# Fitting a minibinder to thiamine-phosphate synthase

The binder covers a patch of helices and loops on bacterial thiamine-phosphate synthase, where nonpolar side chains lie among charged ones. All structures and binding outcomes here come from computation, and none from measurement.

Target sequence: MHDLSSEIPTPITYLITSGELSAQDDFARTIDLIRRAVESGVSLIQIREKNLPARRLYELSCRAAEITNRSATRLLINDRADIARAAGADGVHLTSHSLKADVIRQAFGPDLLIGVSTHSLVEAGEARDAGADFVVFGPIFETPSKSIYGSPLGVECLREVVQALRPFPVIALGGITLDNFAQALEAGASGIAAIRLFTAAKDLPAVIESITHHKPARP

Starting design, a 90-residue minibinder: VTNKQKKKFQKEMKKLGLNISDEEADHQFKRVDDVSDENFNKFLSQLVAQLAKVKPEDDPDEQLKKILEKTDSLKFNAEIVYIKLKEKLQ

Structure prediction before any mutation:
Amino acid sequence: MHDLSSEIPTPITYLITSGELSAQDDFARTIDLIRRAVESGVSLIQIREKNLPARRLYELSCRAAEITNRSATRLLINDRADIARAAGADGVHLTSHSLKADVIRQAFGPDLLIGVSTHSLVEAGEARDAGADFVVFGPIFETPSKSIYGSPLGVECLREVVQALRPFPVIALGGITLDNFAQALEAGASGIAAIRLFTAAKDLPAVIESITHHKPARP
Amino acid sequence: VTNKQKKKFQKEMKKLGLNISDEEADHQFKRVDDVSDENFNKFLSQLVAQLAKVKPEDDPDEQLKKILEKTDSLKFNAEIVYIKLKEKLQ
């Protein structure tokens, strides 16, 4: 079991890849993104590429792990603990379609980092109790693509989850921008997860500095 | 993936000493779209061939790498197979 809050400085920055790769695509742009993210001091990277066949996802994950394993950045693989283990990634990010965190923890041991996507206090508490190292909670803000999870949960819901689970790390996801990330951190989130905020950033180091130098008001 | 295909998978795994429940098989193929018997049987033949080479002293993590490198592209999730293989090799 990891103690994420003692191992990674808060606010945590969690870059999630866009999911746009297909079986025929080369990895050059994605590998460049990962390299730039590491150089910018991103805390966590999730490879989330649902359209890749397993062998191709494994190949990408191995190349990504070669980059991240030489740095403080931790690499997680969406859903696939088997690929995370085989590729030498740091962890796996579980969703509702994944094996449950307790099964993964028991089978893959204490050294695999486990993050879990959650959408309610009940789900977040269950993930913690099952042996997750952190949860991602969202969507917090409105997104253009409209999540399958309906309306955004909002900052006050995030605050309630953070308070109920303290000191367990809760990372905010969903509609996060440079204009609103501070609200999530002020609610007590341990960090910010995003796709476009990081993957489409024109100046990724500046985005990361803005988030990591944010100082929440004293509680 | 059809119930017939899942049952064939379970039967072949059992021949190799890997007992996979109905629920575990459902999980294994939860994200795999409908696939022809021809493509499913090709995948299964590749998996069985790789697993048949496994010796008691082999490292399950190395076997997982070989499975992921050599098995046909069905978006196959090897988590359950790895769990069962690790249990068998201990």
């Amino acid at each position: 079991m990891h103690d994420l809050s003692s191992e990674i400085p808060t606010p945590i920055t969690y870059l999630i890849t866009s999911g746009e790769l297909s079986a025929q695509d080369d990895f050059a742009r994605t590998i460049d993104l990962i390299r730039r993210a590491v150089e910018s001091g991103v805390s966590l990277i999730q490879i989330r590429e649902k359209n890749l066949p397993a062998r191709r996802l494994y190949e990408l994950s191995c190349r990504a792990a070669e980059i991240t394993n030489r740095s403080a950045t931790r690499l997680l693989i969406n859903d696939r603990a088997d690929i995370a283990r085989a590729a030498g990634a740091d962890g796996v990010h579980l969703t509702s379609h994944s094996l449950k965190a307790d099964v993964i923890r028991q089978a893959f041991g204490p050294d695999l980092l486990i993050g879990v996507s959650t959408h309610s206090l009940v789900e977040a508490g269950e993930a913690r109790d099952a042996g997750a190292d952190f949860v991602v909670f969202g969507p917090i803000f409105e997104t253009p693509s409209k999540s399958i999870y309906g309306s955004p949960l909002g900052v006050e819901c995030l605050r309630e989850v953070v308070q109920a689970l303290r000191p367990f790390p809760v990372i905010a996801l969903g509609g996060i921008t440079l204009d609103n990330f501070a609200q999530a951190l002020e609610a007590g989130a341990s960090g910010i997860a995003a796709i476009r905020l990081f993957t489409a950033a024109k100046d990724l180091p500046a985005v990361i500095e803005s988030i990591t130098h944010h100082k929440p008001a004293r509680p | 993936v059809t119930n017939k295909q899942k049952k064939k998978f379970q039967k072949e795994m059992k021949k190799l000493g890997l007992n996979i429940s109905d629920e575990e098989a459902d999980h294994q193929f939860k994200r795999v779209d409908d696939v022809s018997d021809e493509n499913f049987n090709k995948f299964l033949s590749q998996l069985v061939a790789q697993l048949a080479k496994v010796k008691p002293e082999d490292d399950p993590d190395e076997q997982l790498k070989k499975i992921l490198e050599k098995t046909d592209s069905l978006k196959f999730n090897a988590e359950i197979v790895y769990i069962k293989l690790k249990e068998k090799l201990q």

Each trial mutates the running best, initially the starting design, and is compared with it.

## Trial 1

Q: What does glutamate in place of the binder's Leu68 do?

A: It is predicted to weaken binding greatly and is dropped. Leu68, on helix 4, rests against the target's Tyr58 and Ile83. The variant cannot be placed reliably, so its contacts are unknown, but burying a charge against these largely nonpolar side chains is probably costly.

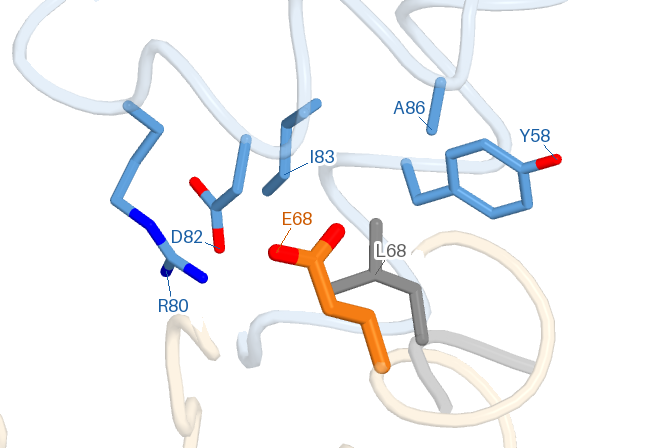
Glutamate in place of Leu68, overlaid on the earlier pose near target Tyr58 and Ile83, with the old side chain gray, the new one orange and target residues blue. Throughout, dashed lines are the polar contacts of just the one model drawn; the description keeps to bonds found in a majority of the models.

## Trial 2

Q: How does the binder fare with glutamine in place of Lys65 and arginine in place of Tyr82?

A: The calculation strongly disfavors the pair, and neither is kept. Lys65 on helix 4 touches target Ala86, while Tyr82 on helix 5 meets target Phe108. No dependable pose emerges afterward. Losing the aromatic pairing may matter, but this trial cannot separate the mutations.

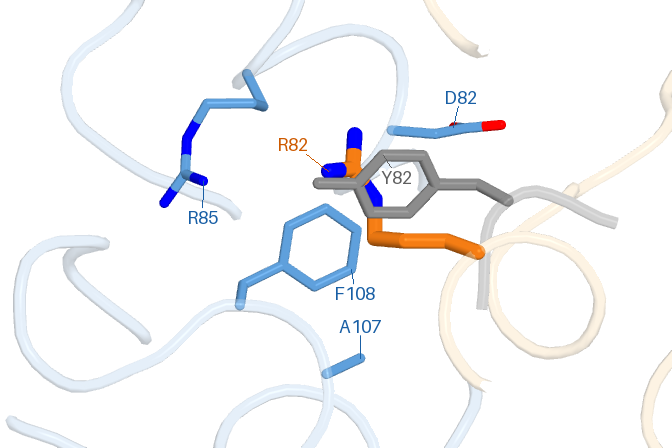
Arginine in place of Tyr82, with target Arg85, Ala107 and Phe108.

## Trial 3

Q: What about arginine in place of Leu68, together with aspartate in place of Phe76?

A: This is predicted to be very damaging, so the running best stands. Leu68 ordinarily meets target Tyr58 and Ile83, and the loop residue Phe76 hydrogen-bonds through its backbone to target Arg80. The variant's placement is uncertain. Its outcome fits a dislike of either charge at position 68, though the aspartate may contribute.

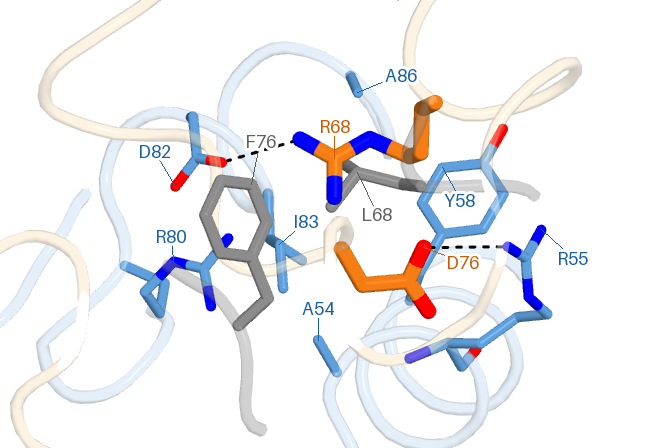
Arginine in place of Leu68 and aspartate in place of Phe76, with target Ala54, Tyr58, Arg80 and Ile83.

## Trial 4

Q: What follows from glutamine in place of Tyr82?

A: Predicted binding diminishes sharply, and the tyrosine stays. The variant has no trustworthy pose, but a single mutation now shows that this position matters. Neither glutamine nor arginine offers an aromatic ring, which is probably what suits the target's Phe108.

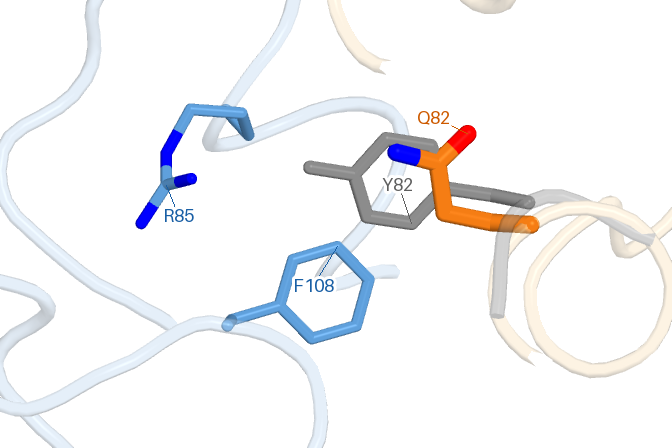
Glutamine in place of Tyr82, with target Arg85 and Phe108.

## Trial 5

Q: What happens with tyrosine in place of Arg31 and lysine in place of Leu64?

A: Together they are predicted to weaken binding greatly, and both are discarded. Arg31, in a loop, forms a salt bridge with target Asp79, and Leu64 on helix 4 lies against target Asp82, Arg85 and Ala86. The new contacts cannot be read reliably. Lysine might repel Arg85, but neither mutation is tested alone.

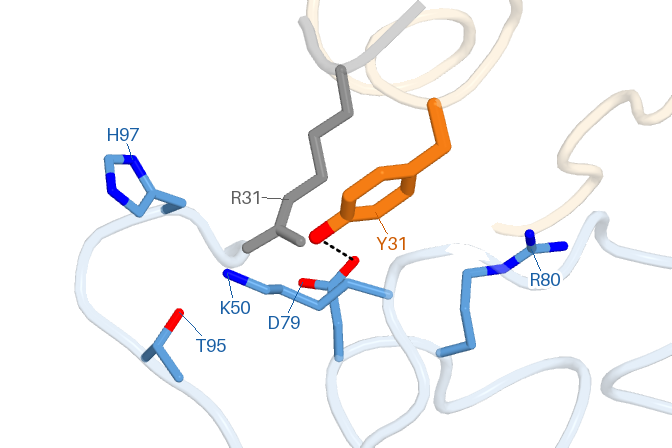
Tyrosine in place of Arg31, with target Lys50, Asp79 and His97.

## Trial 6

Q: How does glutamate in place of Asn77 fare?

A: It is disfavored by the calculation and set aside. Either loop residue touches target Arg80, but glutamate brings a negative charge near target Asp79, a likely source of repulsion. Elsewhere, binder Lys86 comes near the similarly charged target Arg85, and binder His27 loses contact with target Ser98.

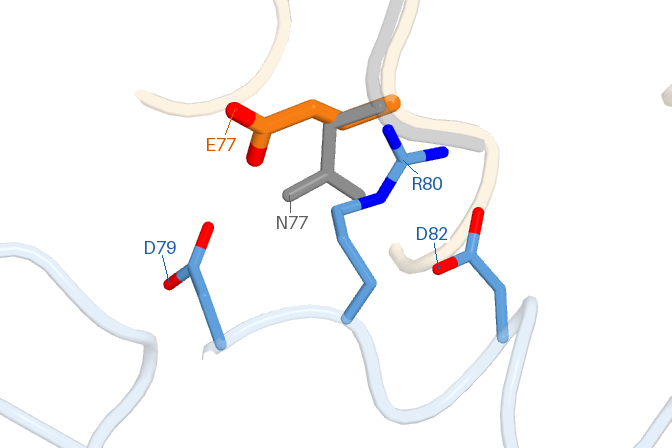
Glutamate in place of Asn77, with target Asp79, Arg80 and Asp82.

## Trial 7

Q: What is the effect of glutamate in place of Asn19?

A: It is predicted to be tolerated, with no clear gain, so the running best is unchanged. Neither side chain at this loop position makes lasting contact with the target, which probably explains the indifference.

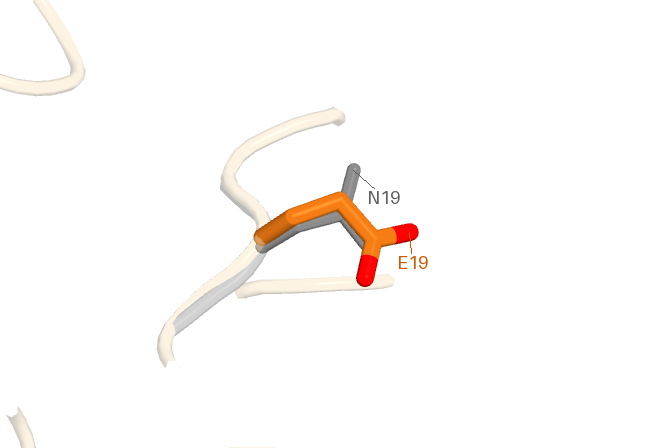
Glutamate in place of Asn19, with no target residue close enough to draw.

## Trial 8

Q: What does glutamine in place of Phe76 do?

A: Predicted binding stays about the same, and the mutation is not adopted. The backbone hydrogen bond to target Arg80 survives, and binder Glu79 gains one from its backbone to target Asp82. Position 76 seems to work through its main chain, leaving the ring dispensable.

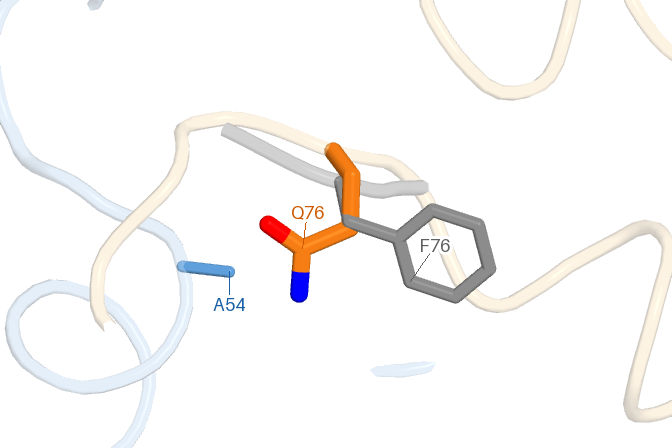
Glutamine in place of Phe76, with target Ala54.

## Trial 9

Q: What comes of valine in place of Gln63 and aspartate in place of Ser73?

A: The pair is predicted to strengthen binding, and both enter the running best. Position 63, on helix 4, has no steady target contact before or after. In the loop, Ser73 only grazes target Pro53, whereas aspartate settles against Pro53 and Arg55 and hydrogen-bonds to the Arg55 backbone. Binder His27 loses its contact with target Ser98. An acid beside an arginine is a plausible benefit, but neither mutation can take the credit alone.

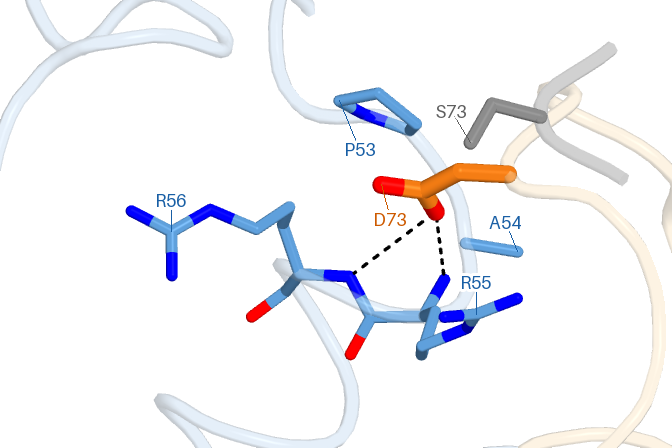
Aspartate in place of Ser73, with target Pro53 and Arg55.

## Trial 10

Q: What about leucine in place of the binder's Glu79?

A: It is strongly disfavored by the calculation, and glutamate remains. Glu79, on helix 5, touches target Ala81, Asp82 and Leu99 and hydrogen-bonds to the Ala81 backbone. Leucine keeps the Ala81 and Leu99 contacts, reaches target Phe108 and removes a like charge near Asp82. However, it loses the hydrogen bond and the Asp82 contact, which apparently count for more.

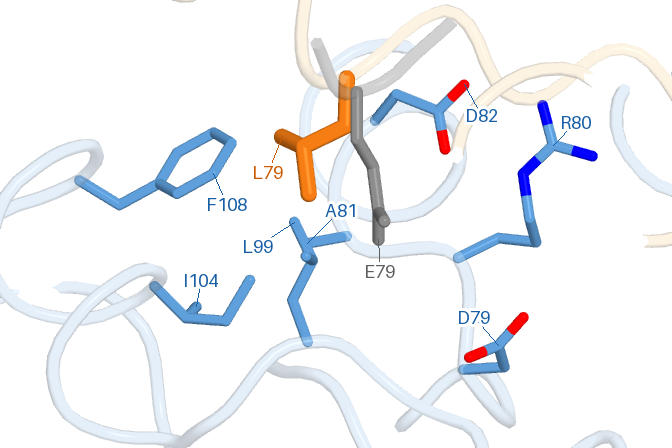
Leucine in place of Glu79, with target Ala81, Asp82, Leu99 and Phe108.

## Trial 11

Q: How does the binder respond to glutamate in place of Lys11?

A: The calculation is essentially indifferent, and lysine is retained. This helix 1 position has no persistent target contact with either residue, so the charge reversal probably goes unfelt at the interface.

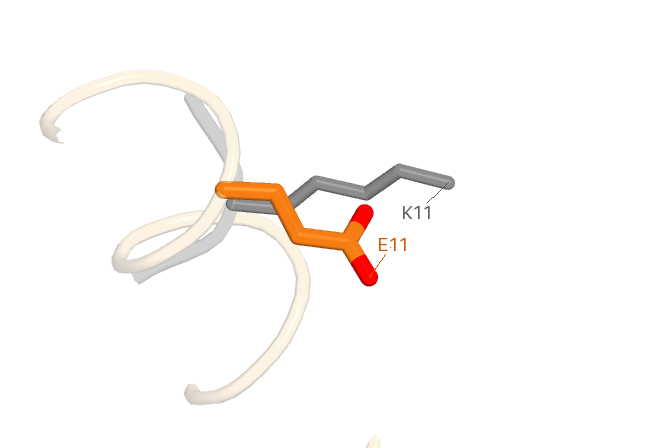
Glutamate in place of Lys11, with no target residue near enough to show.

## Trial 12

Q: What follows from aspartate in place of Arg31?

A: The mutation is predicted to boost binding and joins the running best. Arg31 forms a salt bridge with target Asp79 but also sits near the positive target Lys50. Aspartate gives up the bridge and puts its own negative charge near Asp79. Relief from Lys50 repulsion may help, but the contacts do not fully explain the gain.

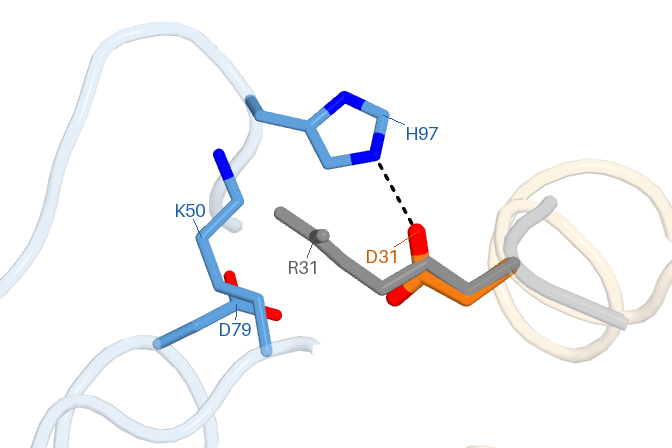
Aspartate in place of Arg31, with target Lys50, Asp79 and His97.

## Trial 13

Q: What happens with arginine in place of Ala78?

A: It is predicted to be highly damaging and is left out. Ala78, in the loop before helix 5, nestles against target Asp82 and hydrogen-bonds to it through the backbone. Arginine keeps that bond, loses the close fit and brings positive charge near target Arg80. Binder Leu64 also parts from target Arg85, and binder Glu69 loses its hydrogen bond to target Tyr58. Bulk and repulsion probably disturb the surrounding interface.

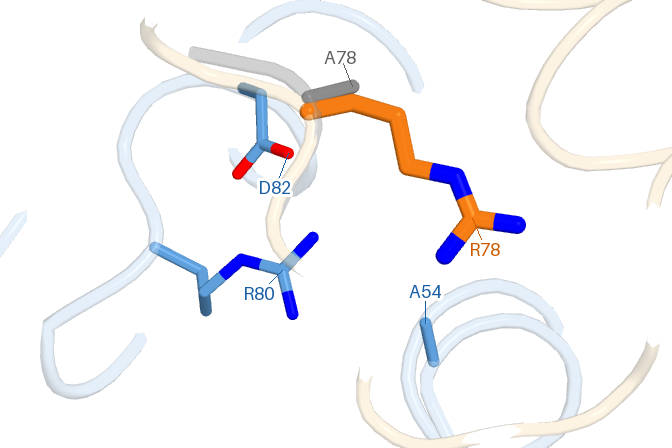
Arginine in place of Ala78, with target Ala54, Arg80 and Asp82.

## Trial 14

Q: How does tryptophan in place of Asp61 fare?

A: Binding is predicted to diminish, so aspartate stays. Asp61, on helix 4, touches target Arg85, and tryptophan touches target Phe108 as well. But binder Leu64 loses contact with Arg85, and binder Ala78 no longer fits against target Asp82. The large ring seems to gain its contact at the expense of others.

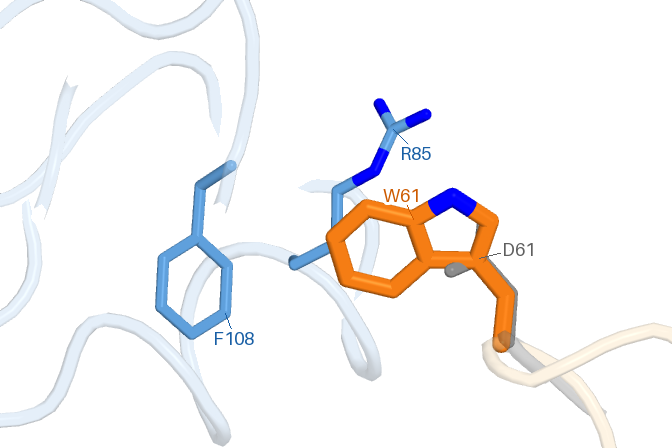
Tryptophan in place of Asp61, with target Arg85 and Phe108.

## Trial 15

Q: What is the effect of serine in place of Gln28?

A: It is predicted to be advantageous and is carried into the running best. Neither residue at this helix 2 position steadily touches the target, so the contacts do not explain the result.

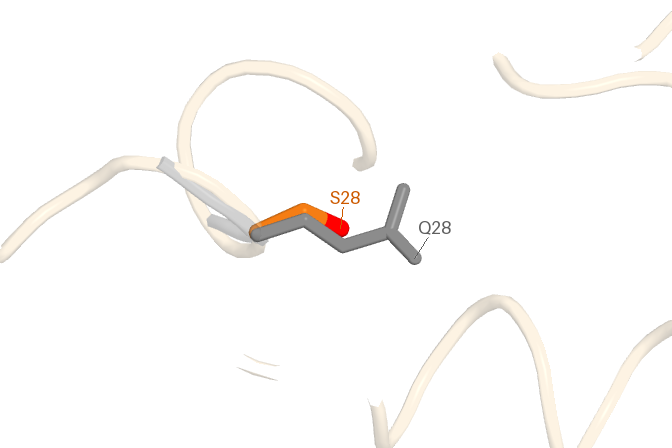
Serine in place of Gln28, with no target residue within drawing range.

## The overall best design

The best design carries Ser28, Asp31, Val63 and Asp73. The calculation strongly favors it over the start, and its interface is predicted with confidence.

Final sequence: VTNKQKKKFQKEMKKLGLNISDEEADHSFKDVDDVSDENFNKFLSQLVAQLAKVKPEDDPDEVLKKILEKTDDLKFNAEIVYIKLKEKLQ

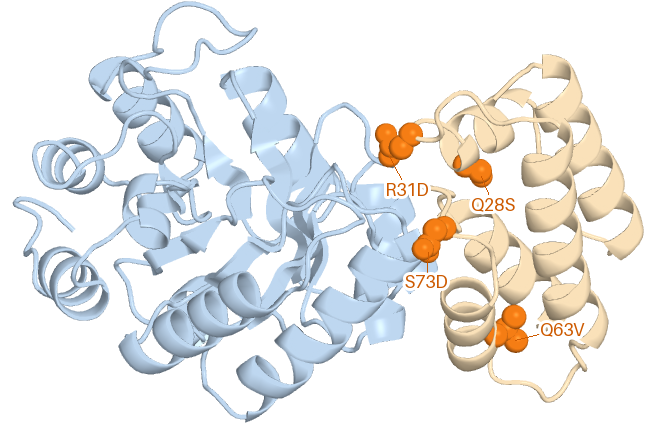
The whole final complex, with the target pale blue, the binder pale orange and the side chains that differ from the start as orange spheres.

## What this target wants from a binder

The predictions favor a nonpolar side chain at binder position 68, against target Tyr58 and Ile83, and an aromatic one at 82, against target Phe108. Leucine at 64 also looks worth keeping, though it is only replaced as part of a pair.

Around target Arg80, Ala81 and Asp82, they favor hydrogen bonds and a close fit: backbone bonds from binder positions 76 and 78, a small side chain at 78, neutral asparagine at 77, and glutamate at 79 to reach the Ala81 backbone. Aspartate is preferred to arginine at 31, and serine to glutamine at 28, for unclear reasons. Binder Asp73, favored together with Val63, forms a salt bridge with target Arg55 in the final model.

The predictions argue against charge at binder position 68, losing the ring at 82, an acid at 77, a large positive residue at 78, a bulky ring at 61, and trading the hydrogen bond at 79 for nonpolar contact.